The target is glutathione peroxidase from Pseudomonadota.

Target sequence: MFKKIGIVLIMIALFPISKNKSFAGDGDNAYSFTFKSIDNDPLPLSKYKGKVILVVNTASYCGFTSQYNKMQKLWEKYKDSGLIVLGVPSNNFGNQEPGSEEQIKEFCEVNFQVNFPMTSKVDVKGTSAHPFYSWASTKMGIMSVPRWNFHKYLISTEGKLVDWFSSTTSPMSSKVIEAIKQQLPRS

Starting minibinder sequence: MKLTEEQEKFVRRIVKINLEMAREGILPSEDERIELELFREAADDEDDPDEEHKAYAKRFLELYLER

Predicted starting complex, target first:
């Protein structure tokens, strides 16, 4: 009289290790980042696909606030050639941007006739930095991070961080203009 | 290069605001030092053809350091 012995087969599921991971390289270009506009609307940087973006952190009471005039001139000169000038207000340097978004917008419009796009106020340094600034800080070395107001990042037509310029550099300097022209679409 | 009358009025306003913020402790002394150092760098940039930008930086320094 043979009793059937039930063998419980433990199926060891071999899961292939997926080589398709979410990279830190999802921040490999700027288009995964979203700001809030100064008017409180969503402003995904993917909106600017195919354009060159000059991203500038700003402050209304900074000594360099005259650079708003140069940013507006640069915008007017190249906007039809595929340039975006994006102003990013921040209070992180010298506490020089204390105002509300409405006050910042009024200051820029009244004093400099600004009509280039601007974001809401964000952090641009430290652990609370907006994800765009955290991403940018990993790309071009320690010297490329914002050290003051009016630091500039240049984003290619493919969303790559390709250059940076310090707070001391005019938006209308030859090196900024030459770098922009190298990235602009042909024609 | 000299600033226009409008530019002179504007730079004097910004200097006054920054001096007040520094006096009140709103602009920390380390940040004040950094800003002045950056203005010296901008004013002395021989490779920058933007003479208006350099003139503004030089005038800001002159006005700021008078006090």
């Amino acid at each position: 009289m043979f009793k059937k012995i039930g063998i419980v087969l433990i199926m060891i599921a071999l899961f292939p290790i997926s080589k398709n991971k979410s990279f830190a390289g999802d921040g490999d270009n700027a288009y995964s980042f979203t700001f809030k506009s100064i008017d409180n609307d969503p402003l995904p940087l993917s909106k600017y696909k195919g354009k060159v973006i000059l991203v500038v952190n700003t402050a209304s009471y900074c000594g360099f606030t005259s650079q708003y005039n140069k940013m507006q001139k640069l915008w007017e000169k190249y906007k039809d050639s595929g340039l975006i000038v994006l102003g990013v207000p921040s209070n992180n340097f010298g506490n020089q941007e204390p105002g509300s978004e409405e006050q910042i917008k009024e200051f820029c419009e009244v004093n400099f006739q600004v009509n280039f796009p601007m974001t809401s106020k964000v952090d641009v340094k430290g652990t609370s930095a907006h994800p765009f600034y955290s991403w940018a800080s990993t790309k071009m070395g320690i010297m490329s991070v914002p050290r003051w107001n009016f630091h500039k990042y240049l984003i290619s037509t493919e969303g790559k961080l390709v250059d940076w310029f310090s707070s001391t550099t005019s938006p209308m300097s030859s090196k900024v203009i030459e770098a922009i022209k190298q990235q602009l679409p042909r024609s | 290069m000299k600033l226009t009358e409008e530019q002179e009025k504007f730079v004097r306003r910004i200097v006054k605001i920054n001096l007040e913020m520094a006096r009140e402790g709103i602009l920390p002394s380390e940040d004040e030092r950094i800003e002045l150092e950056l203005f010296r760098e901008a004013a002395d940039d021989e490779d920058d053809p933007d003479e208006e930008h350099k003139a503004y930086a030089k005038r800001f320094l002159e006005l700021y350091l008078e006090r």

All the structures and binding outcomes described here come from computation, and none has been measured.

The first step pairs I17L with E35D. The binder's I17, in helix 1, rests on the target's Y61, while E35, in helix 2, lies against target W148 and hydrogen-bonds to W148, Q96 and the G63 backbone. Put simply, the pair is predicted to make this binder stick much less tightly, so the starting design remains the parent, the one we mutate next. L17 still meets Y61, but D35 keeps only W148. Aspartate is one carbon shorter and probably cannot span all three partners, though the leucine may share the blame.

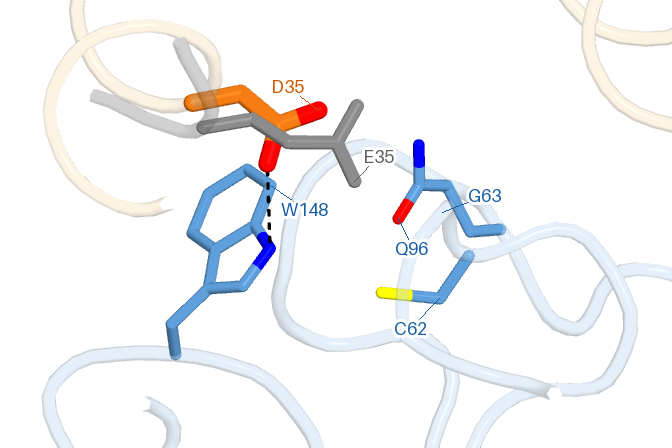
Close-up of E35D near target C62, G63, Q96 and W148, with the old side chain gray, the new one orange and the target's residues blue. The close-ups each come from a single predicted structure, whose polar contacts are dashed; the text follows the consensus of the predictions, so the two can differ.

Next is Y56F, in helix 3, where the tyrosine packs against target S66 and hydrogen-bonds to the G63 backbone. In models of the complex, the variant binds about as favorably as the parent, which we keep. F56 holds on to S66 without the hydrogen bond, and the binder's F10 picks up target F107 and N111. Either the hydroxyl is worth little or that extra packing makes up for it.

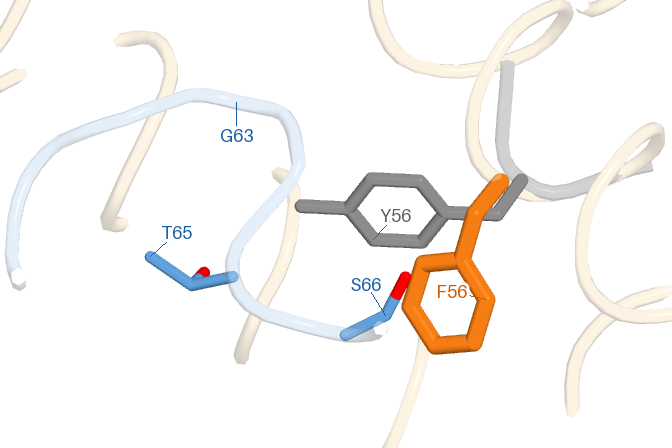
Y56F beside target G63, T65 and S66.

D50S alters the loop between helices 2 and 3. The aspartate forms a salt bridge with target K70 and both packs against and hydrogen-bonds to S170. When introduced into this binder, D50S impairs predicted binding, and it is dropped. S50 finds no lasting partner, and the binder's H53 loses touch with target F64. Serine lacks both the charge and the reach of aspartate, so it likely leaves this end of the binder less well tethered.

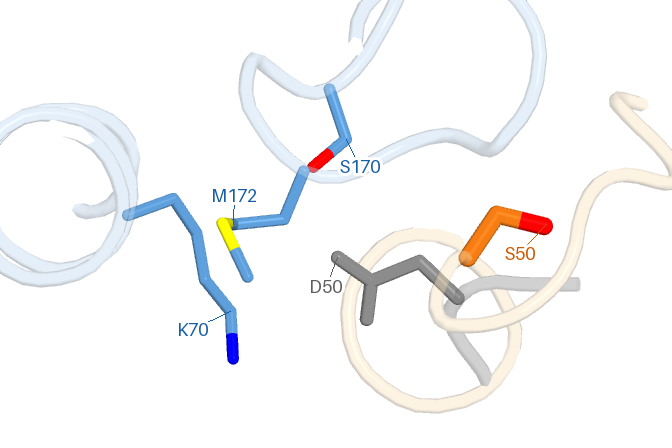
D50S with target K70, S170 and M172.

With I34T we return to helix 2, where the isoleucine leans on target W148. The binder is expected to stick about as tightly as before, and the parent stays. T34 leans on the same ring, which suggests that a smaller branched side chain is enough for this contact.

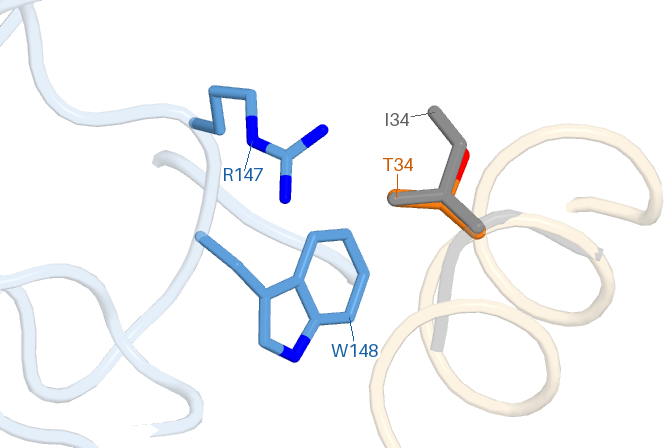
I34T next to target R147 and W148.

The following step combines I34T with D31E, one turn earlier in the helix. Both original residues touch target W148, and D31 also packs on G94 and hydrogen-bonds to its backbone. Modelled with the target, the double mutant binds more favorably and becomes the parent. Since I34T alone changed little, D31E is the likely source, by itself or in concert with the threonine. Both positions keep the same partners, so the contacts do not explain the gain.

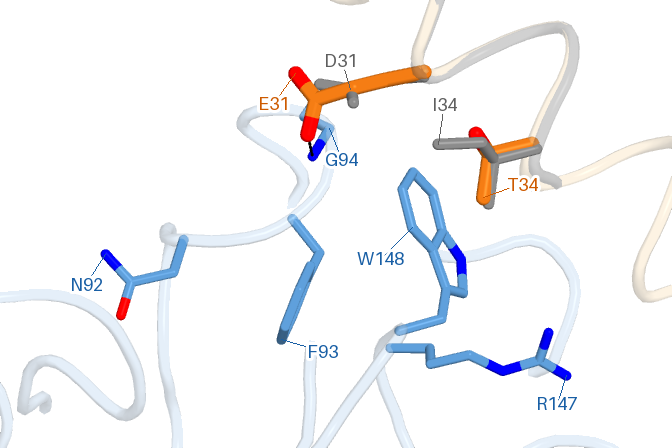
D31E and I34T among target N92, F93, G94, R147 and W148.

P49V replaces a loop proline that sits against target S173 and S174. In the prediction it severely impairs binding, and the proline is kept. V49 makes no stable contact, and the disturbance reaches helix 2: E31 stops packing on target G94, T34 leaves W148, and E35 loses its bond to G63. Valine has neither proline's backbone constraint nor a polar group to offer the serines, which may let the binder settle differently.

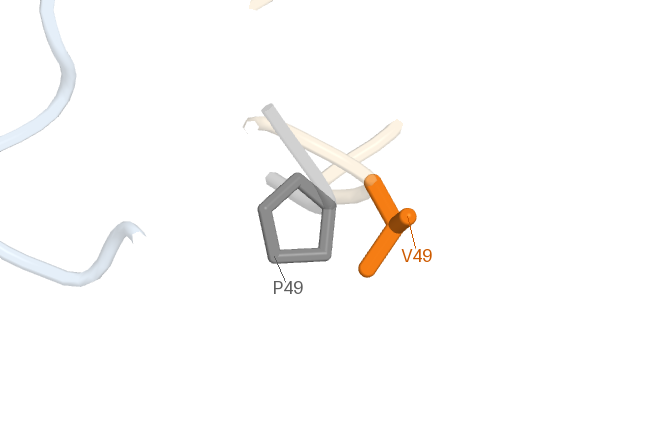
P49V, with the old binder laid onto the new pose and no target residue close enough to draw.

Then come N18R, E35D and A42S together. In helix 1, N18 hydrogen-bonds to target Q96 and the Y61 backbone. In helix 2, E35 bonds to G63, Q96 and W148, and A42 nestles against F64 and T168. This binder is predicted to stick far less tightly, and the parent is unchanged. The model cannot place it with confidence, so there are no new contacts to read. Changing both partners of Q96 at once could well break that polar network, but no single mutation can be blamed.

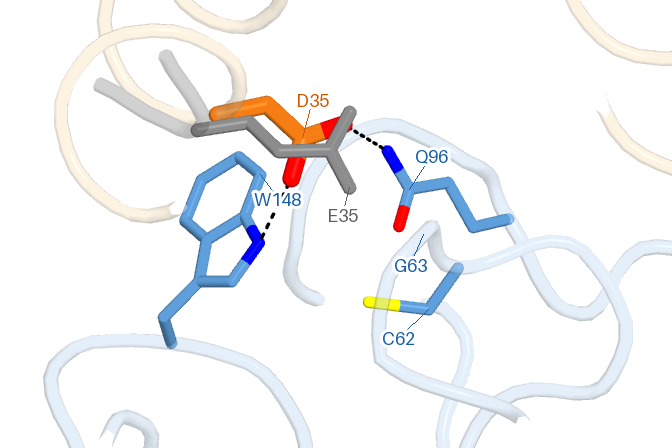
E35D, one of the three mutations, with target C62, G63, Q96 and W148.

The next step brings E35Q, D48E and P49D. E35 has its three hydrogen-bond partners, while in the loop D48 only grazes target T168, S170 and S173, and P49 rests on S173 and S174. In the computed complex this variant binds more favorably than the parent, and all three mutations are carried forward. Q35 preserves the glutamate's contacts, so a charge seems unnecessary there. E48 reaches the backbone of target S170, and D49 hydrogen-bonds to both the side chain and the backbone of S174, although the binder's H53 comes off F64. Better anchoring of the loop is a plausible explanation, but the three effects cannot be separated.

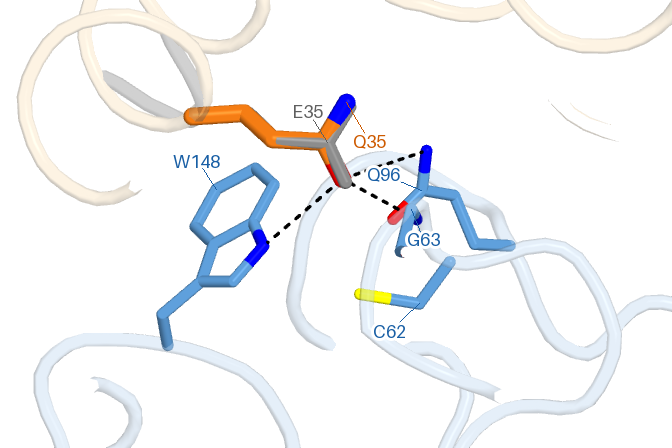
E35Q facing target C62, G63, Q96 and W148.

E6K and F10M in helix 1 now join Y56F. E6 has no regular partner, F10 packs against target N111 and F112, and Y56 contacts S66 and the G63 backbone. Together they have little effect on predicted binding and are not retained. K6 just brushes target Q113, M10 covers the same residues as the phenylalanine, and F56 again keeps only S66. A flexible hydrophobic side chain appears able to stand in for the ring at position 10.

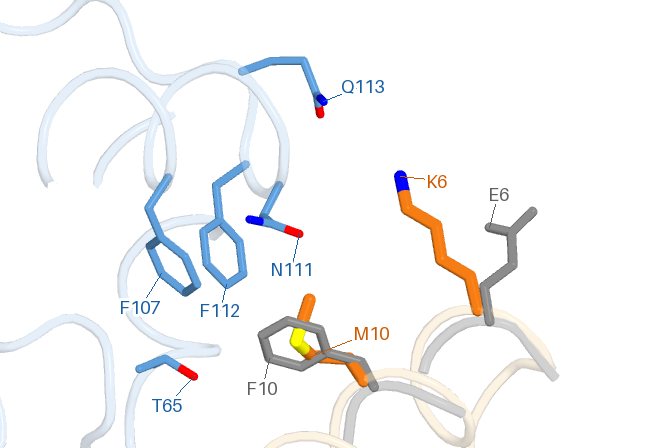
F10M and E6K near target T65, F107, N111, F112 and Q113.

F39V shrinks a helix 2 residue that lies over target G63 and F64. Put simply, it is predicted to make the binder stick more tightly, and this is our new parent. V39 touches only F64, and the binder's Y56 gives up its bond to G63. In exchange, I14 packs on target Y61, and D50 and E52 pack against K70. Removing the bulky ring probably lets the helices seat more comfortably, with the benefit appearing elsewhere in the interface.

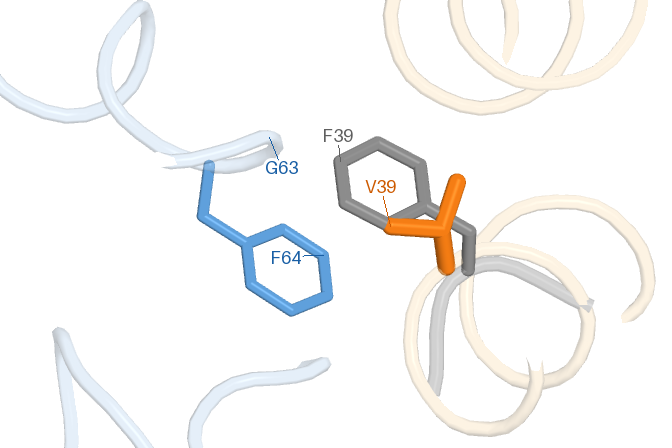
F39V against target G63 and F64.

Another step combines A42G, D50I and F60L. A42 contacts target F64 and T168, D50 holds K70 and S170, and F60, in helix 3, covers G63. The modelled variant binds far less favorably than the parent and is set aside. No reliable pose emerges. Isoleucine cannot form the salt bridge, echoing D50S, but glycine also removes a packing methyl and tends to loosen a helix, and leucine replaces a flat ring. Any of these could contribute.

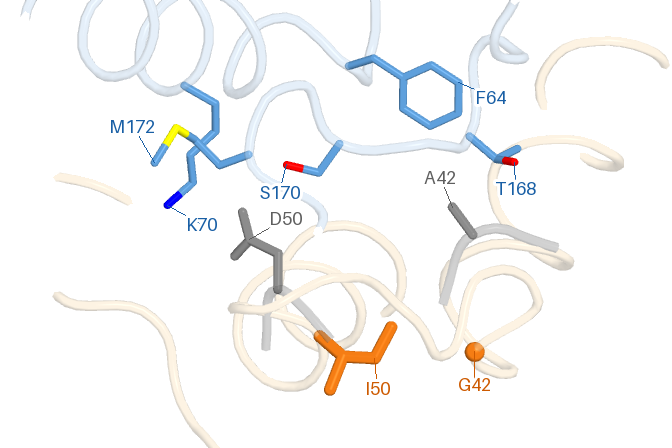
D50I and A42G with target F64, K70, T168, S170 and M172.

E52W, in helix 3, replaces a glutamate that packs against target K70 and forms a salt bridge with it. Predicted binding is essentially unaffected, so E52 stays. The tryptophan lies against K70 and S66, and the binder's R13 gains a hydrogen bond to target N111. These contacts may offset the lost charge pair, particularly with D50 still there to partner the lysine.

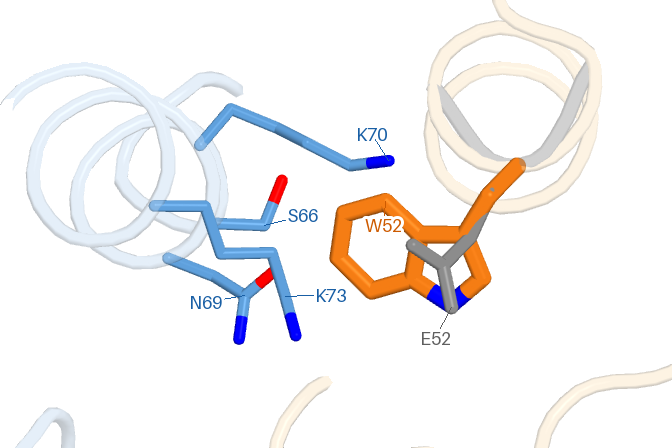
E52W alongside target S66, N69, K70 and K73.

Now F10R is paired with Q35E. In this parent, F10 sits among target T65, F107, N111 and F112, and Q35 bonds to G63, Q96 and W148. The binder is expected to stick much less tightly, and neither mutation is kept. The pose shifts: R10 has no settled contact, and E35 turns to a salt bridge with target R147. Some new contacts form, but I14 and I17 leave target Y61, and I26 loses its backbone bond to N95. Earlier parents accommodated E35, so the likelier cause is a charged arginine on a largely aromatic patch, though it is not tested alone.

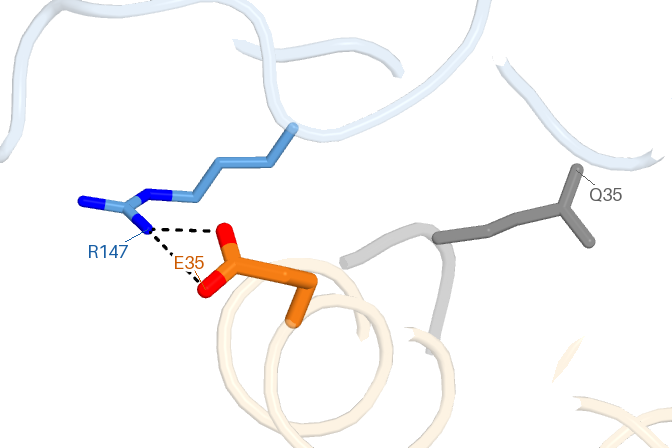
Q35E and target R147, with the old binder laid onto the new pose.

D49S revisits the loop, where the aspartate packs on target S174 and hydrogen-bonds to its side chain and backbone. In the modelled complex, the variant binds about as favorably as the parent, so D49 remains. Serine keeps both hydrogen bonds while losing the packing, which suggests that those bonds matter more here than the charge.

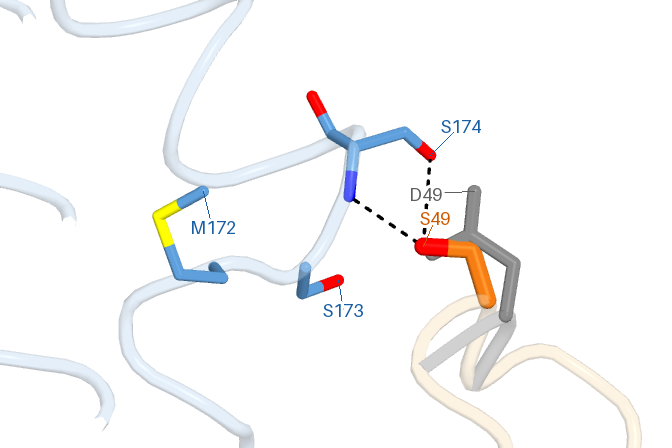
D49S near target M172, S173 and S174.

F10L changes the residue that meets target T65, F107, N111 and F112. It makes no appreciable difference to computed binding, and we keep the phenylalanine. L10 touches F112 and S66, the binder's R13 bonds to N111, and D50 and E52 no longer pack on K70. As with methionine, a hydrophobic contact with F112 may be most of what this position needs.

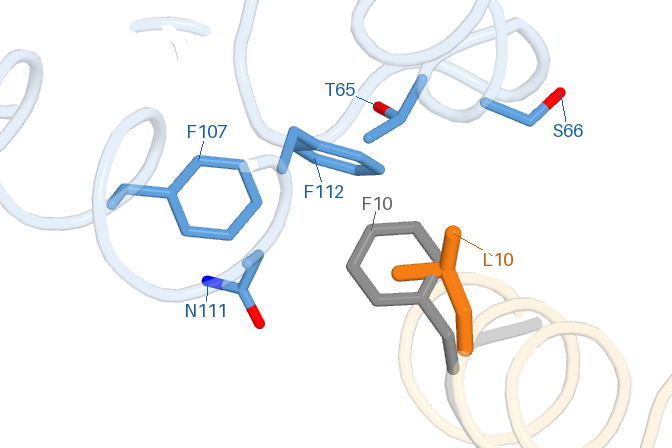
F10L among target T65, S66, F107, N111 and F112.

M21R alters a helix 1 methionine that rests on target Q96. The binder is predicted to stick much as before, and the parent stands. R21 packs on target Y61 and hydrogen-bonds to the N95 backbone, while the binder's I14 loses Y61. The gains and losses appear to cancel.

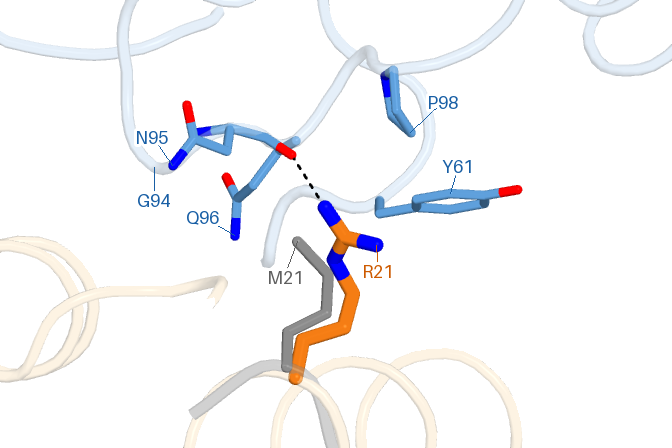
M21R with target Y61, G94, N95, Q96 and P98.

The best design is therefore the one made by the F39V step. It carries D31E, I34T, E35Q, F39V, D48E and P49D, has a confidently modelled interface, and is predicted to bind far better than the starting design.

Final sequence: MKLTEEQEKFVRRIVKINLEMAREGILPSEEERTQLELVREAADDEDEDDEEHKAYAKRFLELYLER

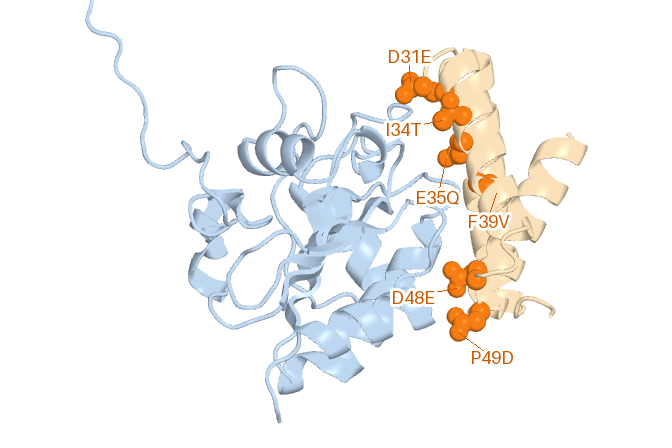
The whole final complex, with the target pale blue, the binder pale orange and the side chains that differ from the start as orange spheres.

For this target, the predictions favor a polar center flanked by hydrophobic packing. The binder's N18 and a glutamine or glutamate at 35 share target Q96, with position 35 also reaching G63 and W148, while glutamate at 31 engages the G94 backbone. Around them, helix 1 offers isoleucines at 14 and 17 to target Y61, and phenylalanine, methionine or leucine at 10 to F112. Helix 2 covers target F64 with L38, A42 and V39, where valine is preferred to phenylalanine. The loop does best in the models with aspartate at 50 for target K70 and S170, and with aspartate or serine at 49 bonding to S174, alongside E48. Binder positions 21, 34, 52 and 56 tolerate the substitutions tried.

The predictions argue against valine at 49 and against giving up the aspartate at 50. Aspartate at 35, arginine at 10 or 18, and replacements for A42 are also best avoided, though the evidence against them comes only from combined mutations.